User: Which surface of the chemotaxis protein CheX, from Verrucomicrobiota, does this minibinder cover?

Target: MEETILKIFAQSITRYFATVSGGEATLGTPYLSAGNESVAYDFSAVIGITGSHRGNIYYTAPREKLHALLPLIGEREPDDRLCAELVGEITNTISGNAREQLGGGFMISTPFIVEGSPLNIHTARDTTCYILPVSWNNHRSRVLVSLQQTSAST

Starting binder: MLVYRVRARNMEEALEKAIAQAEERGQPTIGLYTSLEIASRIKSREYPRPVEYVVEYDPDRGVPTIRLAN

Structure prediction before any mutation:
């Protein structure tokens, strides 16, 4: 069910920002991607999901947001390598938090990191992709959820 | 840290070429194959002519990164 899954990811990202910053992230209303639109900021991580669900979880954020987060986790000299590592860690964390609620059949890959807007990640044709806008400390980012439950019957 | 510079028109092709270089060099490829499987499910920018990609892969962390060279 899309609404339940979206709530789980909303809770996961909210928990992440509360934990690392003590502050609240503001969540926008989730919406369906129009398809073939560019959705990436400066750094993106993609995690593949298999098992009880199939698809991808994305987190994408501007460099400036990641620079603001890095000192809060002990990195005083932000750079692009640390930004790439952070965006991957955020995606791992929200996916792992979601697995706590979705069960052990929710199998999570290691992240794949994409740097730079010129590589533009687009939503795939023939798949449903929900975009969850996230704002923290006046920095915007996005969680993208493109998941289908796998048929255990049929 | 392993680094592969390849000329390609999109991310999927770049990862395929990085894997080919890694195999030729006898280097670990598991993370690159995982990334290729994910990339095959993503629509990304296609260039009309090959451009240079940089694929970085730390087999100890299992977290490949892809970007354009400049």
């Amino acid at each position: 069910m899309e609404e339940t899954i979206l709530k789980i990811f909303a809770q996961s990202i909210t928990r992440y920002f509360a934990t690392v910053s003590g502050g609240e992230a503001t969540l926008g209303t989730p919406y369906l991607s129009a398809g073939n639109e560019s959705v990436a900021y400066d750094f993106s991580a993609v995690i593949g999901i298999t098992g009880s669900h199939r698809g991808n979880i994305y987190y994408t954020a501007p460099r400036e947001k990641l620079h603001a987060l890095l000192p809060l986790i002990g990195e005083r000299e932000p750079d692009d390598r640390l930004c790439a590592e952070l965006v991957g860690e955020i995606t791992n964390t929200i996916s792992g938090n979601a697995r706590e609620q979705l069960g052990g059949g929710f199998m999570i890959s290691t992240p794949f990191i994409v740097e730079g807007s010129p590589l533009n990640i687009h939503t795939a044709r023939d798949t449903t992709c929900y975009i969850l806008p996230v704002s923290w400390n006046n920095h915007r980012s996005r969680v993208l959820v493109s998941l289908q439950q796998t048929s255990a019957s049929t | 840290m392993l680094v592969y510079r390849v000329r390609a028109r999109n991310m999927e092709e770049a990862l395929e070429k990085a894997i080919a270089q890694a195999e030729e060099r006898g280097q670990p490829t598991i993370g690159l194959y995982t990334s290729l499987e994910i990339a095959s499910r993503i629509k990304s920018r296609e260039y009309p002519r090959p451009v240079e990609y940089v694929v970085e892969y730390d087999p100890d962390r299992g977290v490949p990164t892809i970007r354009l060279a400049n």

Model: It covers the target's strands around V46 to G48, R54 to Y58 and F112 to E115, plus the stretch from P118 to H122. All structures and outcomes here come from computer prediction, not measurement. Each mutant alters the binder and is compared with the baseline, the best design so far.

User: What do A39V, K43Y and Y53F do?

Model: Predicted binding is about unchanged. V39 settles against target F112, but binder M11 and I38 lose touch with it, and F53 drops tyrosine's contact with target L119. Y43 keeps lysine's backbone hydrogen bond to target H122. Gains and losses may cancel, and the baseline stays.

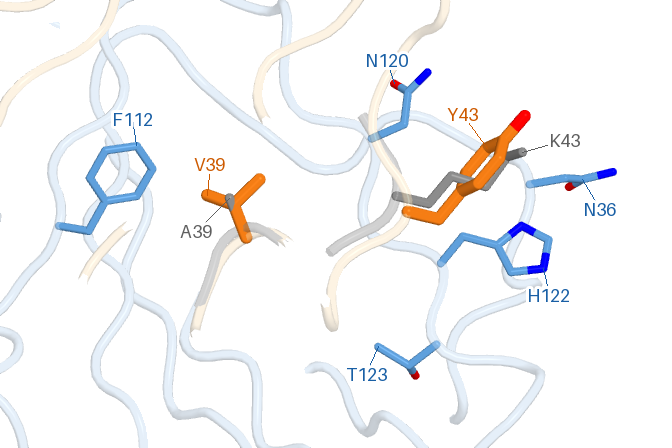
K43Y and A39V near target F112 and H122, with old side chains gray, new ones orange and target residues blue. Dashes in these pictures mark polar contacts in a single prediction; the text follows the consensus of the predictions, so the two can differ.

User: And M11Q with K43P?

Model: They bring a large predicted loss, with no reliable binding pose. M11 lay against target F112 and V114, a greasy patch ill suited to polar glutamine. Proline lacks an amide hydrogen and could disrupt the backbone pairing with target H122. Either might be responsible.

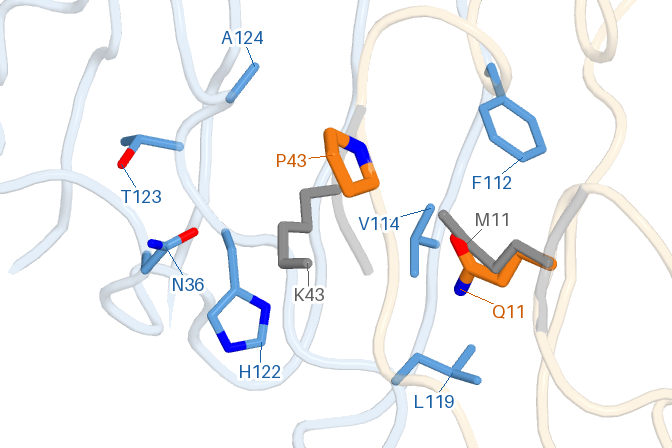
K43P and M11Q, overlaid on the baseline pose, near target F112, V114 and H122.

User: How about M1G, S35D and V63M?

Model: The prediction hardly moves, so none is kept. M1 only grazed the target, and D35 gives up serine's contact with target F112. M63 still touches target P111, trading I113 for G88.

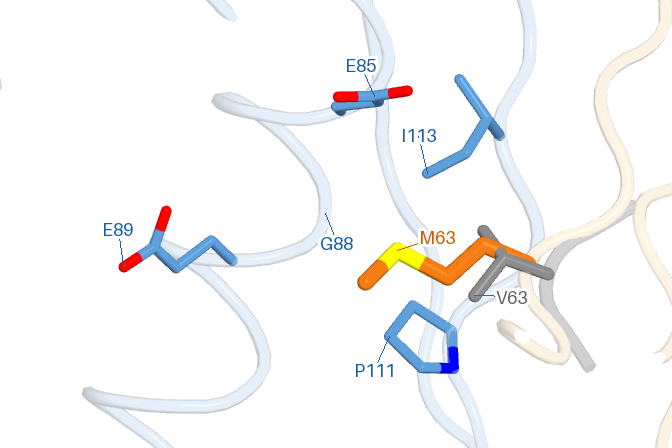
V63M with target G88, P111 and I113.

User: What about E37L and Y47R?

Model: The pair is predicted to diminish binding. Leucine cannot keep E37's salt bridge to target R54, a plausible cause, while R47 preserves tyrosine's hydrogen bond to the backbone of target P118. Binder M11 and G62 also lose contacts.

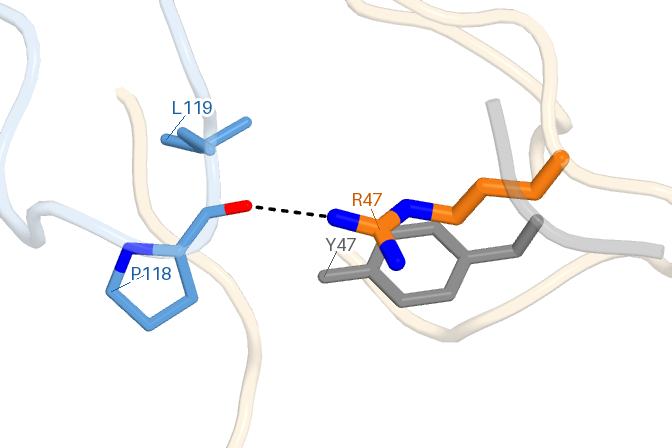
Y47R beside target P118 and L119.

User: What happens with I42P and R61Y?

Model: They are predicted to destabilize the complex severely, leaving its arrangement uncertain. I42 rested on target V46 and Y58, and proline may distort that binder loop. Tyrosine also cannot replace R61's salt bridge to target E85.

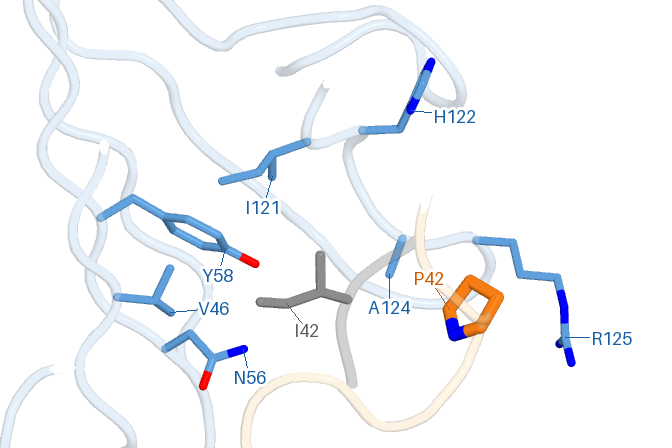
I42P, overlaid on the baseline pose, near target V46 and Y58.

User: And S35T, K43R and R67P?

Model: The predicted loss is large, and no trustworthy pose emerges. R67 lay against target E115, in a binder strand that pairs with the target's, where proline is usually disruptive. Effects from T35 near target F112, or R43 near H122, cannot be excluded.

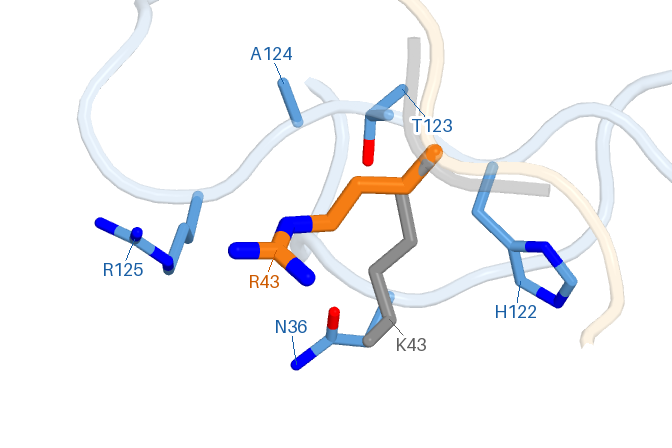
K43R, overlaid on the baseline pose, near target H122 and A124.

User: What comes of L15E, Y47F and R61T?

Model: Predicted binding holds level, and the baseline stands. E15 still touches target F112, which binder P64 now meets too. F47 loses the hydrogen bond to target P118, and T61 the salt bridge to target E85. Both links look dispensable, which points toward proline in the I42P and R61Y mutant.

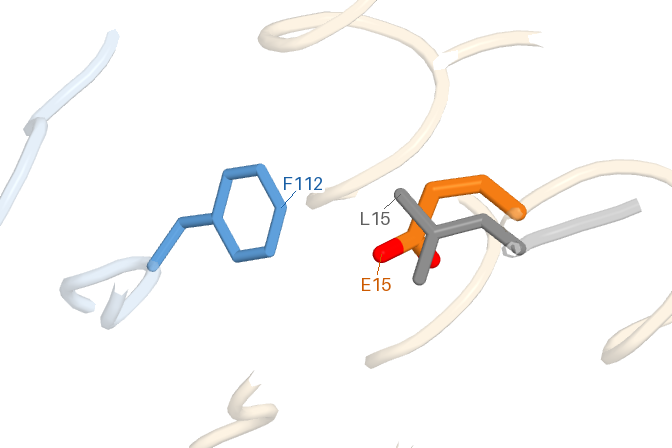
L15E beside target F112.

User: How do I42V and L68A fare?

Model: Together they give a predicted loss. V42 keeps target Y58 but no longer reaches V46, and A68 loses leucine's contacts with target P118 and L119. The shorter side chains probably leave hydrophobic surface uncovered.

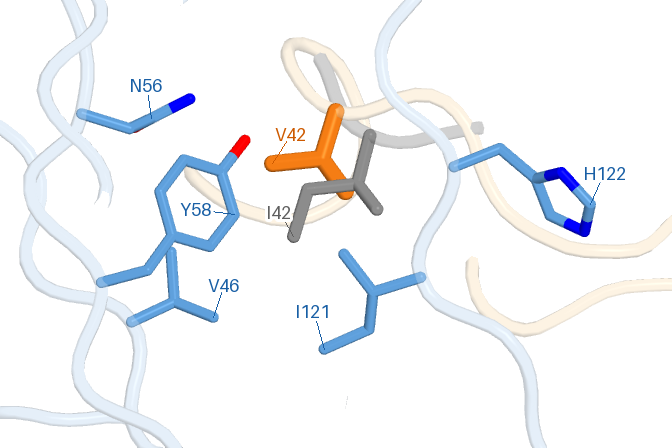
I42V with target V46 and Y58.

User: What about S35E, I66W and L68D?

Model: These are predicted to diminish binding sharply, with no dependable pose. I66 fitted against target F112 and V114, where tryptophan may be too bulky. The other mutations put charges beside nonpolar target residues, E35 near F112 and D68 near P118 and L119.

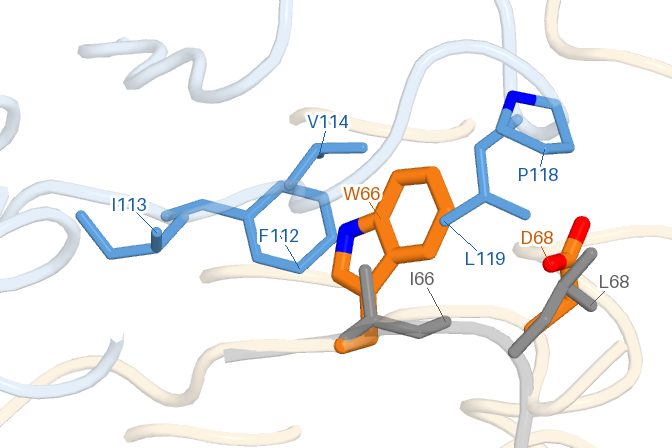
I66W and L68D, overlaid on the baseline pose, near target F112, V114, P118 and L119.

User: And S35F, I38N and I66L?

Model: This mutant is predicted to destabilize the complex. F35 and N38 both touch target F112, but polar N38 loses isoleucine's contacts with target V46 and G48. L66 keeps its backbone bonds to target I113 and E115 yet leaves F112 and V114. Binder M11 and L15 also slip off F112, suggesting a looser hydrophobic core.

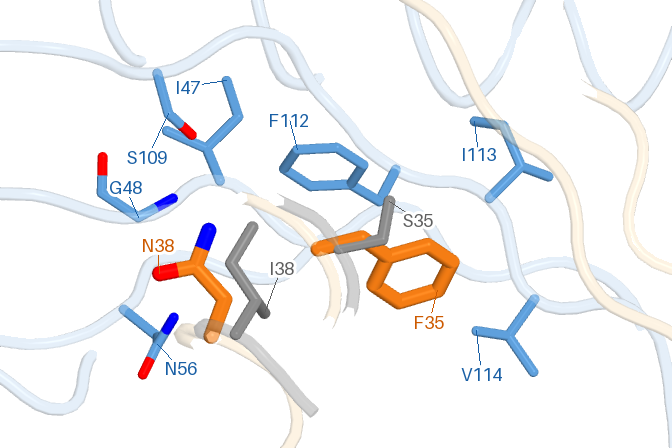
I38N and S35F near target G48 and F112.

User: What do M11I and S35A do?

Model: They are predicted to boost binding, and both enter the baseline. I11 keeps target V114 but lets go of F112, while A35 touches F112 as serine did, without a hydroxyl to bury. Binder P64 also meets F112, but L15, I42 and G62 lose contacts, so the contacts alone don't explain the gain.

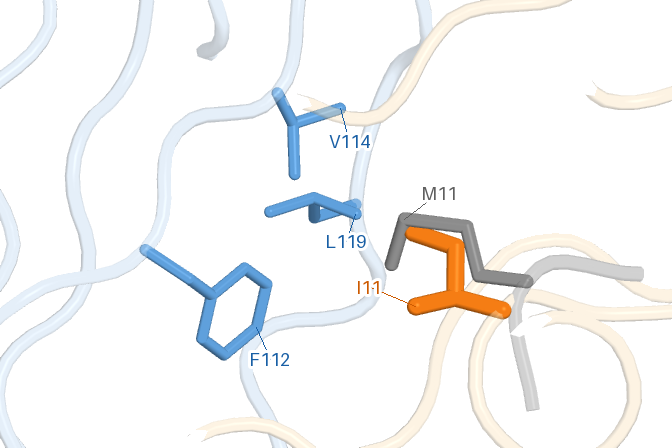
M11I with target F112, V114 and L119.

User: How about V3I and R41Q?

Model: There is no appreciable predicted change, so neither is adopted. Position 3 makes no lasting target contact. Q41 escapes arginine's likely repulsion from target R54 and hydrogen bonds to N56, but surrenders bonds to the target backbone at I49 and G55, perhaps an even trade.

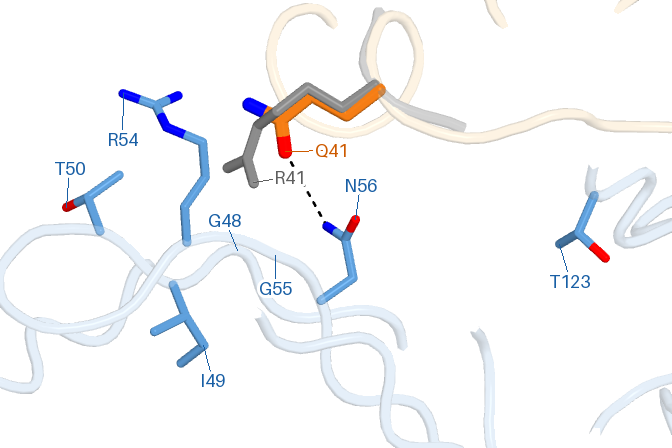
R41Q among target I49, R54, G55 and N56.

User: And I38K, K43R and R45L?

Model: A large predicted loss follows, with no convincing pose. I38 nestled against target V46, I47, G48 and F112, where burying lysine's charge would probably be costly. R45 only brushed target P118 and N120. K43R, beside target H122, was in another heavily weakened mutant too, so it remains suspect.

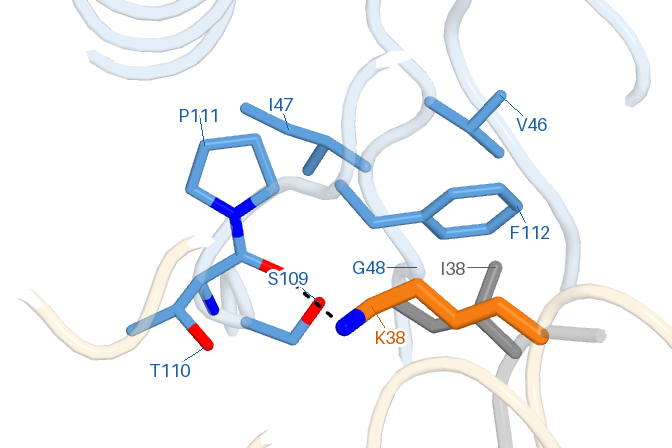
I38K near target V46, I47, G48 and F112.

User: What happens with L2I, Y53F and P64A?

Model: They are predicted to stabilize the complex, and all join the baseline. Position 2 stays off the interface. F53 gains contact with target L119, while A64 leaves target F112 but keeps its backbone bond to I113. Binder I11 now reaches F112 and L119, and L15 returns to F112. Removing proline may let these residues settle closer. Y53F made no such contact in its earlier mutant, so its effect seems to depend on context.

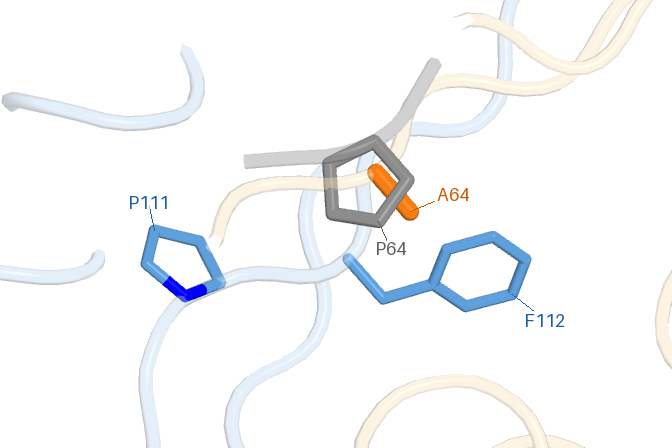
P64A beside target P111 and F112.

User: What about R45K and R67L?

Model: The result is a predicted loss. K45 shifts the backbone hydrogen bond from target L119 to N120. L67 still touches target E115 but offers no complementary charge, and binder I66 loses target V114. Any of these could contribute.

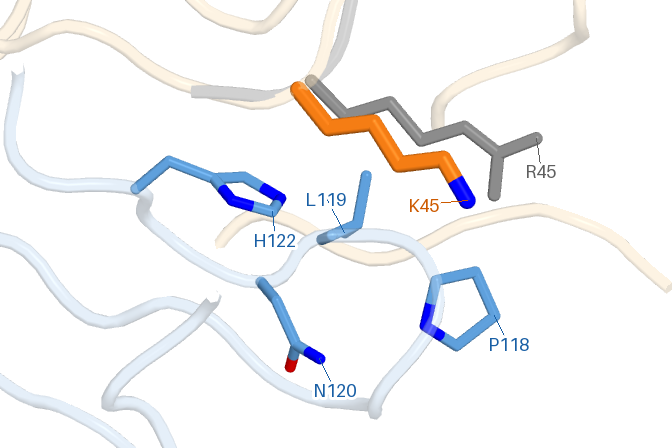
R45K near target L119 and N120.

User: And G62D, T65F and I66H?

Model: The combination is predicted to diminish binding. D62 keeps the backbone bond to target T110. F65 trades target E115 for R81, A84 and E85, and binder R41 and R61 gain polar contacts. However, H66 loses target V114 and binder V63 loses target I113, so poorer packing along the paired strands may outweigh the additions.

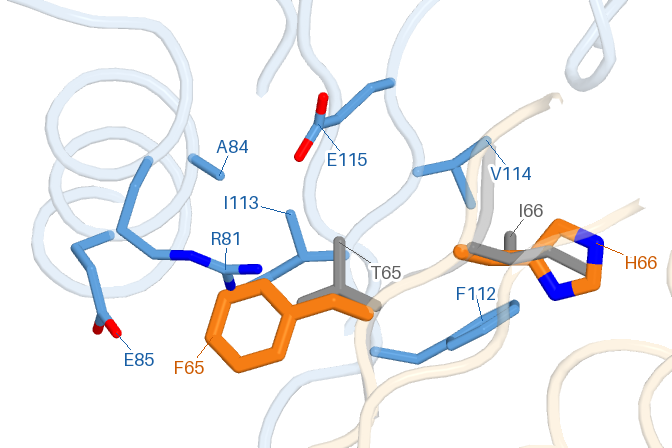
I66H and T65F near target R81, E85, F112 and V114.

User: Which design comes out best, and what does this target want?

Model: The best carries L2I, M11I, S35A, Y53F and P64A, a large predicted gain over the start, with a confidently modelled interface.

Final binder: MIVYRVRARNIEEALEKAIAQAEERGQPTIGLYTALEIASRIKSREYPRPVEFVVEYDPDRGVATIRLAN

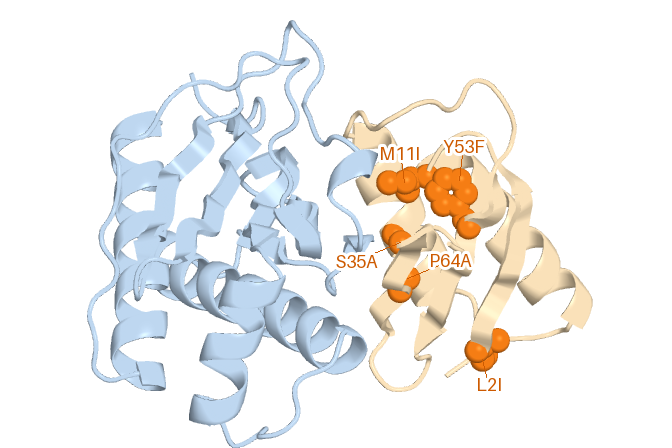
The final complex, with the target pale blue, the binder pale orange and mutated side chains as orange spheres.

The predictions favor a binder strand, positions 62 to 67, running along target T110 to E115, with backbone bonds from A64 and I66. Binder K43 and R45 add backbone bonds to target H122 and L119. Hydrophobic side chains carry much of the rest: I11, L15, small A35, I38 and I66 surround target F112, I42 covers target Y58, and F53 meets target L119. Isoleucine looks preferable at 38 and 66, where every mutant with a replacement loses predicted binding, while positions 15, 41 and 61 appear more tolerant.

The predictions argue against proline at 42, 43 or 67, charge at 38 or 68, and shortening 42 and 68 together. Since the mutations came in groups, these individual preferences remain inferences.